# Side-chain swaps in a nanobody designed against a Deinococcus IMPACT family protein

The starting design is a nanobody (VHH) modelled with its CDR2 and CDR3 loops against a short helix and the adjoining loop of its target, a putative IMPACT (Imprinted ancient) family translation regulator from Deinococcus, or possibly one domain of it. All structures and outcomes here are computed predictions, untested by experiment.

Target sequence: MNLGTGGLVRAYGGTAAACLSAAPRTLVRPRQTLTVSVPFEHVGALYHLLGTLDTVRGEETYGAHGVTLGAQLYPEDAGAFTRHLLDATRGAAVIEHGRGGA

Starting nanobody sequence: QVQLQESGGGLVQAGGSLRLSCAASGRTDSIYSMGWFRQAPGKEREFVATIMLEPEFTYYTDSVKGRFTISRDNAKNTVYLQMNSLKPDDTAVYYCAASSDPGGGLNDLESYNYWGQGTQVTVSS

Predicted structure:
Amino acid sequence: MNLGTGGLVRAYGGTAAACLSAAPRTLVRPRQTLTVSVPFEHVGALYHLLGTLDTVRGEETYGAHGVTLGAQLYPEDAGAFTRHLLDATRGAAVIEHGRGGA
Amino acid sequence: QVQLQESGGGLVQAGGSLRLSCAASGRTDSIYSMGWFRQAPGKEREFVATIMLEPEFTYYTDSVKGRFTISRDNAKNTVYLQMNSLKPDDTAVYYCAASSDPGGGLNDLESYNYWGQGTQVTVSS
Repeated sequence: MNLGTGGLVRAYGGTAAACLSAAPRTLVRPRQTLTVSVPFEHVGALYHLLGTLDTVRGEETYGAHGVTLGAQLYPEDAGAFTRHLLDATRGAAVIEHGRGGA
Repeated sequence: QVQLQESGGGLVQAGGSLRLSCAASGRTDSIYSMGWFRQAPGKEREFVATIMLEPEFTYYTDSVKGRFTISRDNAKNTVYLQMNSLKPDDTAVYYCAASSDPGGGLNDLESYNYWGQGTQVTVSS
């Protein structure tokens, strides 16, 4: 009989139960709404940046100048997203905050 | 690295059609968009059309809209340019290009870091 089975069973059982009992706390954090517009040539940058974040996307609207969509993202992501999108589009992106309400 | 091989160029009369192909090989999993640029004698290389791979999105320069169609096969390794209603002004060397820069503009020549050798398209009047 190869040994260790009794120790493995106790270790797995105890450790697994403790891990399940101590499951990570889920934080509920609000997202902010951004309305984002980019010229058609910059659609790639928009989708790529959104794809790197935990976002909820609204429907796309096609206008004369490009694509507009609403995106909900966490506040800590909004600053970096805005900077990266403006940089990637050489300032052509238009980003409006839904909660900024003006 | 990525290698691009164009084919399908040639001589055609105005009003005719050609289909260009560009096969990509190598490390193609790093490619975000593929497209076509062209360079006529004495002119700068200019954007023609591009297809973004995920999500799929096509973008064309104004002078080819409605006449040219860019597409890809399901394997995502080959891109096609169907050129209809060709005009003498479409005469150029056509270059396949691929971009590994997700933040780059789809029509921006500097966003494309892999290039084919080019294929000649000549449209006679």

Numbering is sequential along each chain and follows no antibody scheme. In CDR2, M52 rests on target G44 and P55 on target Y47, both in the helix. Binder F57 lies against target F40, V43 and Y62, while binder Y59 packs against F40 and E41 and hydrogen-bonds to the latter. In CDR3, L106 and N107 also meet target E41, with L106 forming a hydrogen bond between the two backbones. Binder P102, and Y32 from CDR1, sit against target H48.

Each candidate carries one swap in the nanobody and is compared with the running best, initially the starting design.

## The patch around target F40 and E41

The candidate with F57->W comes out behind in the prediction. Phenylalanine fits against target F40, V43 and Y62, whereas the tryptophan version cannot be placed with confidence. The larger indole may be too bulky for this hydrophobic patch.

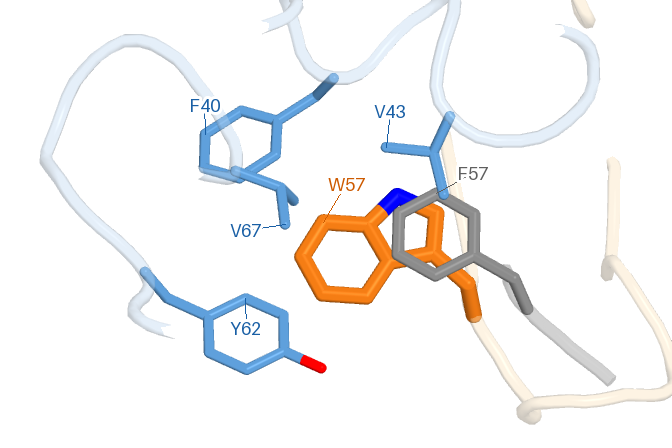
F57->W beside target F40, V43 and Y62, with the old side chain gray, the new one orange and target residues blue. Dashes in these pictures mark polar contacts in a single prediction; the text counts only contacts that most of the models share.

L106->K is predicted to impair binding. Leucine packs against target E41 at the backbone hydrogen bond, and lysine leaves the binding mode uncertain. A positive charge near a glutamate looks attractive, but may not make up for leucine's nonpolar packing.

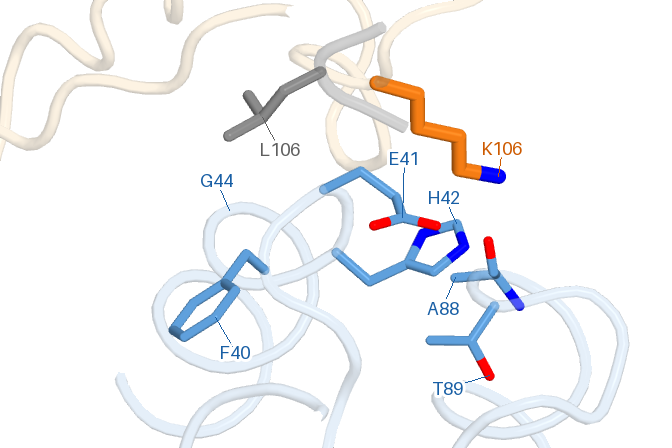
L106->K, overlaid on the earlier pose, near target F40, E41 and H42.

With L106->H, predicted affinity is lower. No reliable arrangement replaces leucine's contacts with target E41. A flat, polar imidazole is probably a poor match for the space that a branched aliphatic side chain occupies.

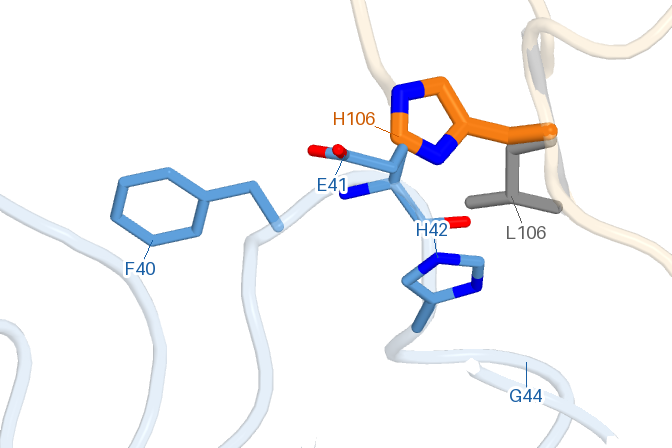
L106->H, overlaid on the earlier pose, near target F40, E41 and H42.

F57->N is predicted to diminish binding. A small polar amide replaces the ring that covers target F40, V43 and Y62, and the docking becomes doubtful. Asparagine presumably offers this patch too little hydrophobic surface.

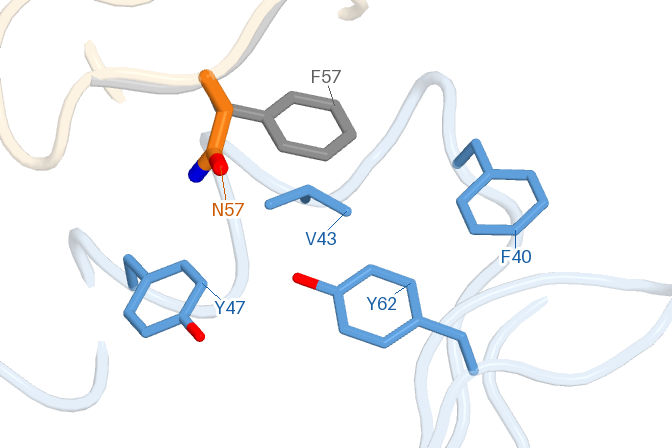
N57 from F57->N, overlaid on the earlier pose, with target F40, V43, Y47 and Y62.

## Target H48 and the interface margins

P102->M comes out behind in the prediction. Proline lies against target H48, but methionine yields no dependable complex. Because proline also restricts the backbone, the swap may cost CDR3 both a compact contact and some of its shape.

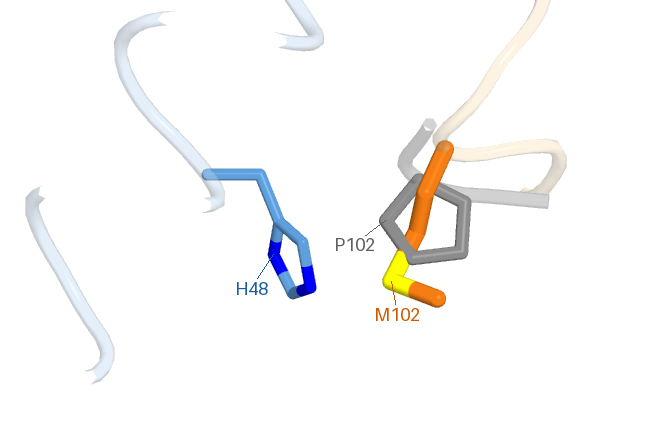
P102->M next to target H48.

Predicted affinity is lower for D108->G. The aspartate has no persistent contact with the target, yet without it the nanobody's position is unclear. The contacts do not explain this, though glycine could loosen CDR3.

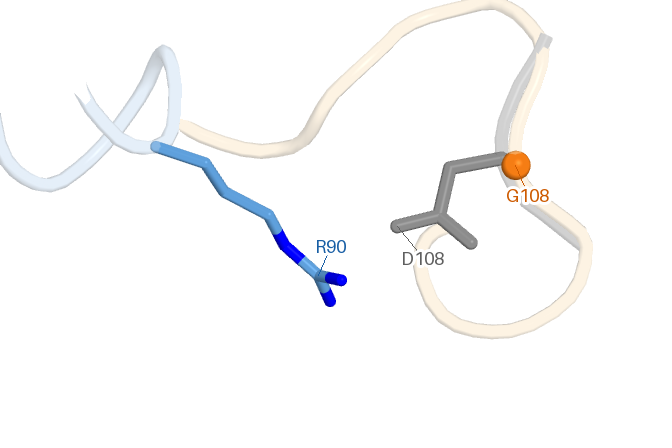
D108->G, overlaid on the earlier pose, with target R90.

L53->F is predicted to improve binding, and this candidate becomes the running best. Neither leucine nor phenylalanine touches the target consistently, so any benefit is likely indirect, perhaps through the conformation of CDR2. Subsequent candidates carry F53.

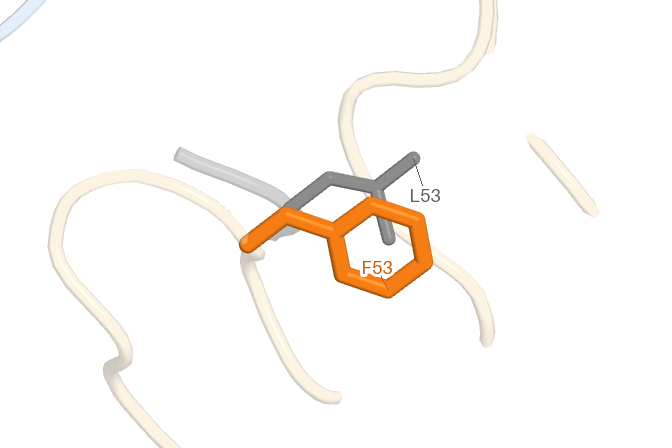
L53->F, with no target residue close enough to be drawn.

## Target E41, Y47 and the surface beside F40

Made again with F53 present, L106->K comes out far behind in the prediction. Leucine still provides the backbone bond and packing at target E41, and lysine again gives no trustworthy placement. The change in CDR2 does not appear to make a long, charged side chain acceptable here.

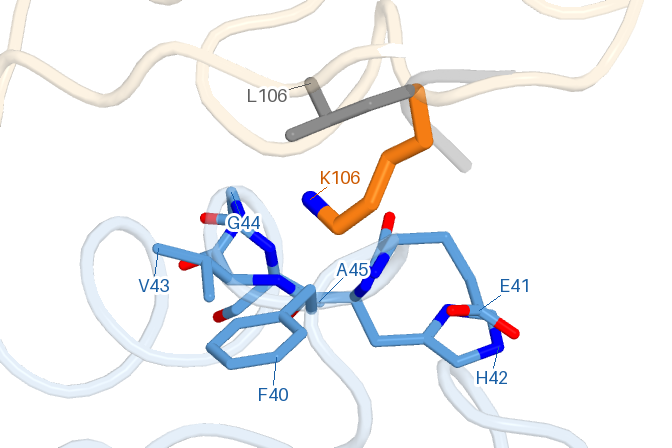
L106->K, overlaid on the earlier pose, with target residues F40 through A45.

P55->L is predicted to diminish binding sharply. Proline rests against target Y47, a common pairing of proline and aromatic rings, while the leucine candidate has no well-defined fit. Leucine is hydrophobic too, which suggests that proline's shape or its hold on the CDR2 turn is what matters.

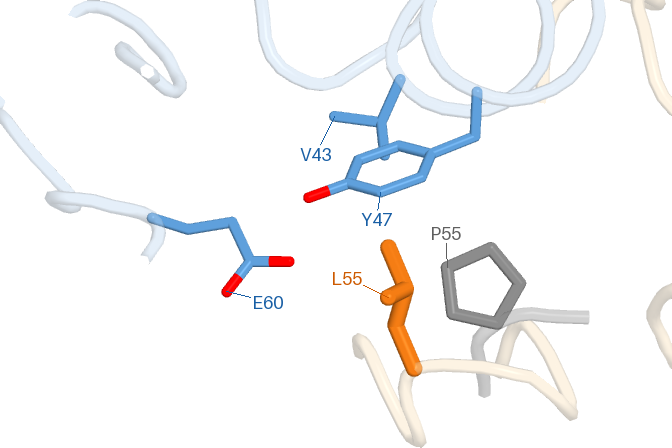
P55->L near target V43, Y47 and E60.

For F57->P, predicted affinity is much lower. The aromatic contact with target F40, V43 and Y62 gives way to an uncertain complex. Proline probably cannot reach across the patch, and it may also distort the binder's backbone.

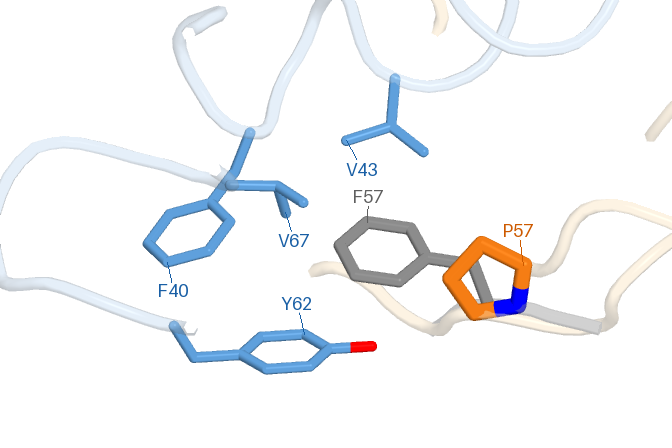
F57->P, overlaid on the earlier pose, facing target F40, V43 and Y62.

F57->Y comes out behind in the prediction. This candidate does dock convincingly, but tyrosine keeps only the contact with target V43, losing F40 and Y62. The added hydroxyl may push the ring out of the position that phenylalanine takes.

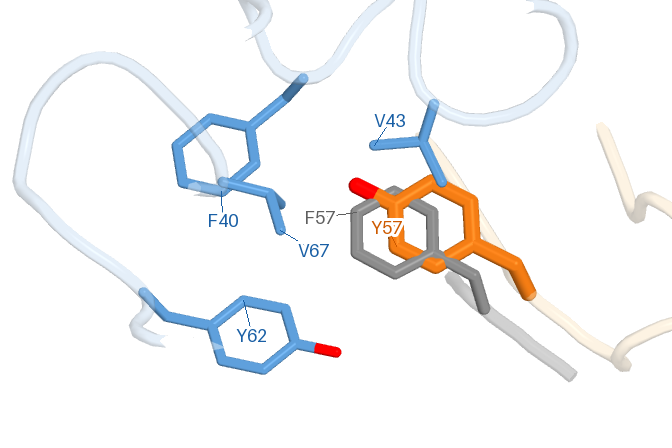
F57->Y alongside target F40, V43 and Y62.

F57->L is predicted to impair binding severely. Where phenylalanine spans target F40, V43 and Y62, leucine supports no clear binding mode. Hydrophobicity alone seems insufficient without the reach and flat face of the ring.

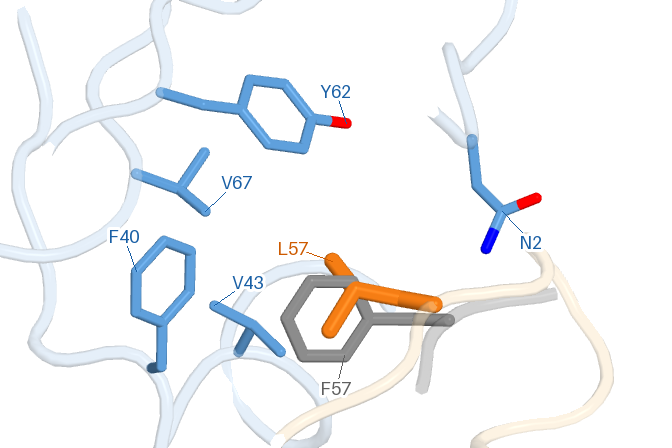
F57->L with target F40, V43, Y62 and V67.

The F57->M candidate falls far behind in the prediction. Methionine is long and nonpolar, yet no credible interface emerges in place of the packing on target F40, V43 and Y62. Together, the swaps here suggest that the patch selects for the size and shape of a plain phenyl ring.

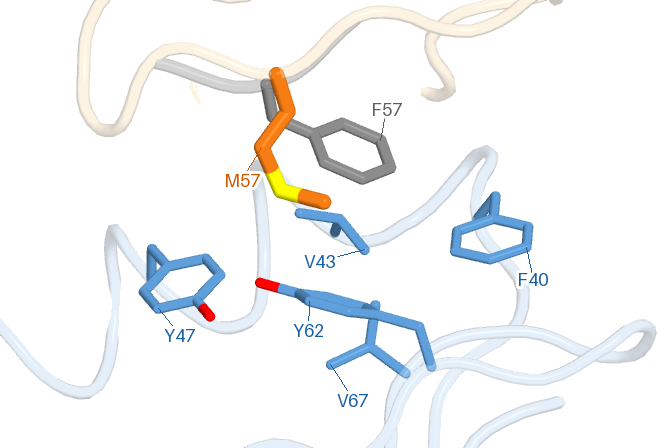
F57->M among target F40, V43, Y47 and Y62.

Predicted affinity is far lower with L106->V. Valine could in principle make the same backbone bond to target E41, but the complex is too uncertain to show it. Being shorter and branched nearer the backbone, valine may pack differently. With lysine and histidine, this points to a need for leucine's particular shape as well as its nonpolar character.

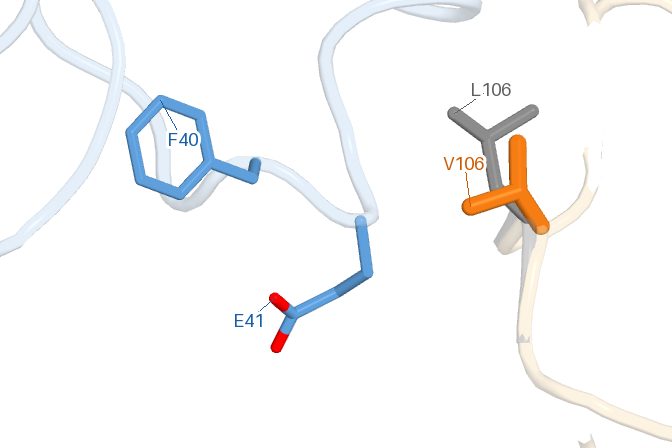
L106->V, overlaid on the earlier pose, beside target F40 and E41.

Y59->R is predicted to diminish binding greatly. In the running best, tyrosine packs against target F40 and E41, and arginine leaves the nanobody without a settled position. A possible salt bridge to E41 appears to be a poor exchange for the aromatic packing.

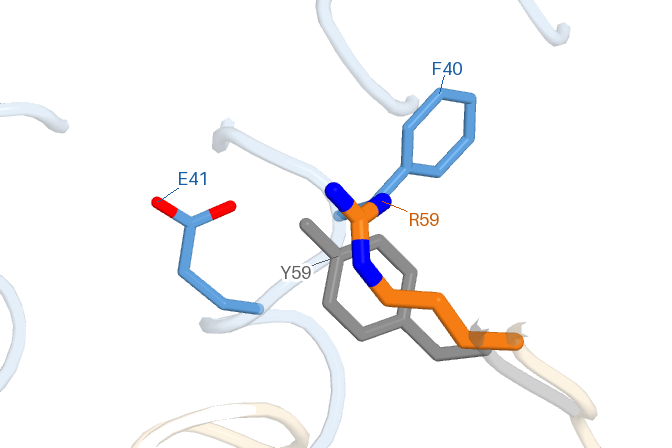
Y59->R next to target F40 and E41.

## CDR3 along the target loop and helix

G105->A comes out ahead in the prediction and joins F53 in the running best. Like glycine, alanine only grazes target E41 and H42, so the contacts offer no explanation. The methyl group may steady a flexible run of glycines just before binder L106.

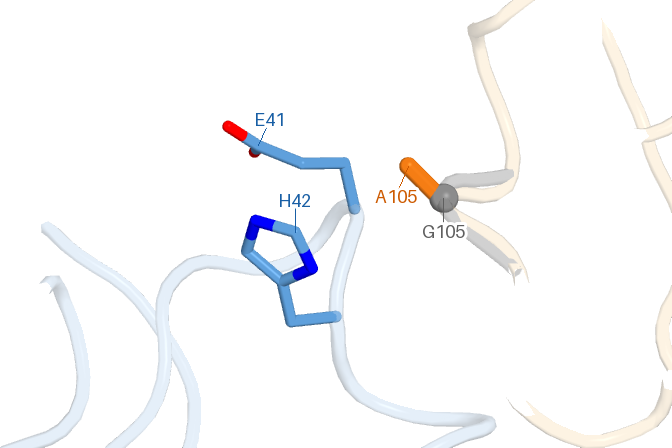
G105->A near target E41 and H42.

G103->L is predicted to boost binding and is carried forward with F53 and A105. Glycine merely brushes target G44 and A45, whereas leucine packs against A45, H48 and L49 in the helix and against A88 in another helical segment. Binder A105 now also packs on target E41. Leucine plausibly fills a largely nonpolar hollow that glycine leaves empty, seating the neighboring part of CDR3 more closely.

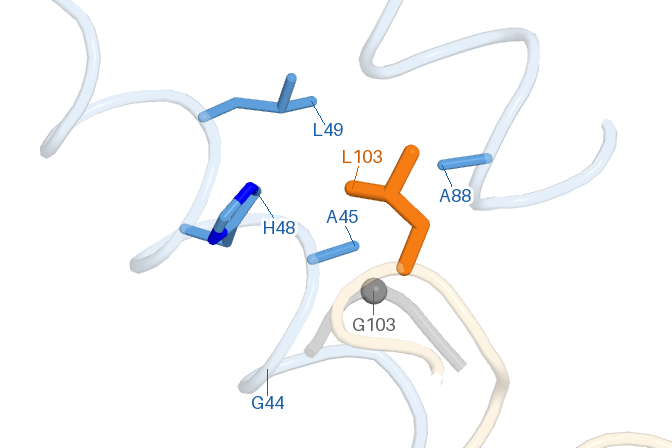
G103->L with target G44, A45, H48, L49 and A88.

With A105->P, predicted affinity is essentially unchanged, and the running best keeps alanine. Proline retains the packing on target E41 and extends it to H42. The position seems to accommodate either compact side chain, and the extra contact brings no evident gain.

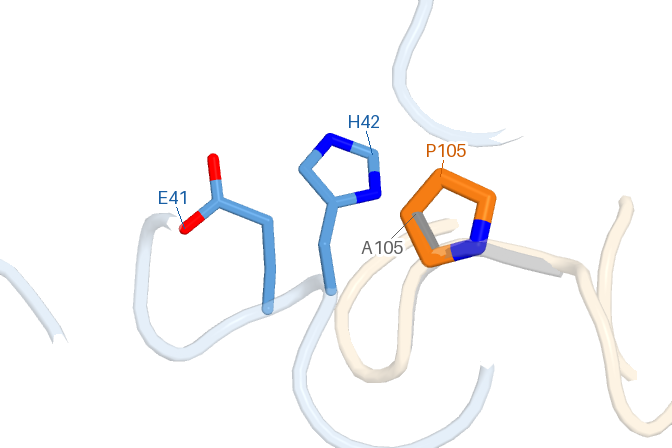
A105->P beside target E41 and H42.

## The interface as a whole

The best design overall carries L53->F/G103->L/G105->A. It comes out far ahead of the starting design in the prediction, and its interface is modelled with confidence.

Final nanobody sequence: QVQLQESGGGLVQAGGSLRLSCAASGRTDSIYSMGWFRQAPGKEREFVATIMFEPEFTYYTDSVKGRFTISRDNAKNTVYLQMNSLKPDDTAVYYCAASSDPLGALNDLESYNYWGQGTQVTVSS

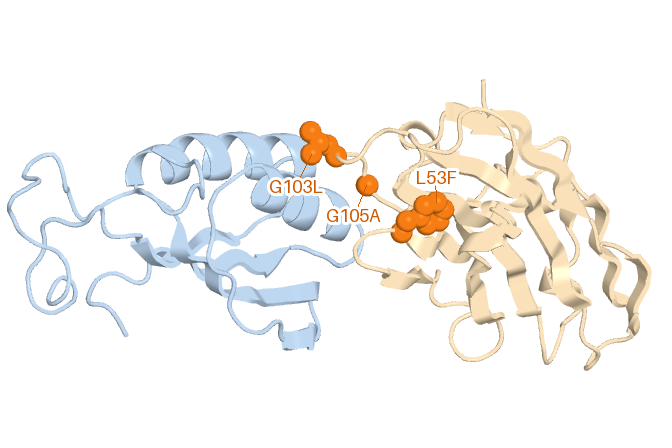
The final complex, with the target pale blue, the nanobody pale orange and the side chains that differ from the start as orange spheres.

The predictions favor a binder that covers the target from F40 to L49 with closely fitted, mostly nonpolar side chains. In CDR2, that means phenylalanine at 57 against target F40 and V43, tyrosine at 59 against F40 and E41, and proline at 55 against Y47. Binder M52 lies on V43 and G44, although no swap tests it.

In CDR3, they favor proline at 102 against target H48 and leucine at 103 reaching A45, H48, L49 and A88. Target E41 is best met by alanine or proline at 105 and by leucine at 106 with its backbone hydrogen bond, alongside the untested N107. Binder F53 and D108 are also preferred over the alternatives tried, despite making no steady contact.

The changes to avoid, on these predictions, are trading packing at 59 or 106 for a positive charge near E41, replacing the prolines at 55 and 102 with longer hydrophobic residues, and altering the shape of F57 or L106, even conservatively. The favored place to add bulk at the interface is position 103, where a glycine leaves nonpolar target surface uncovered.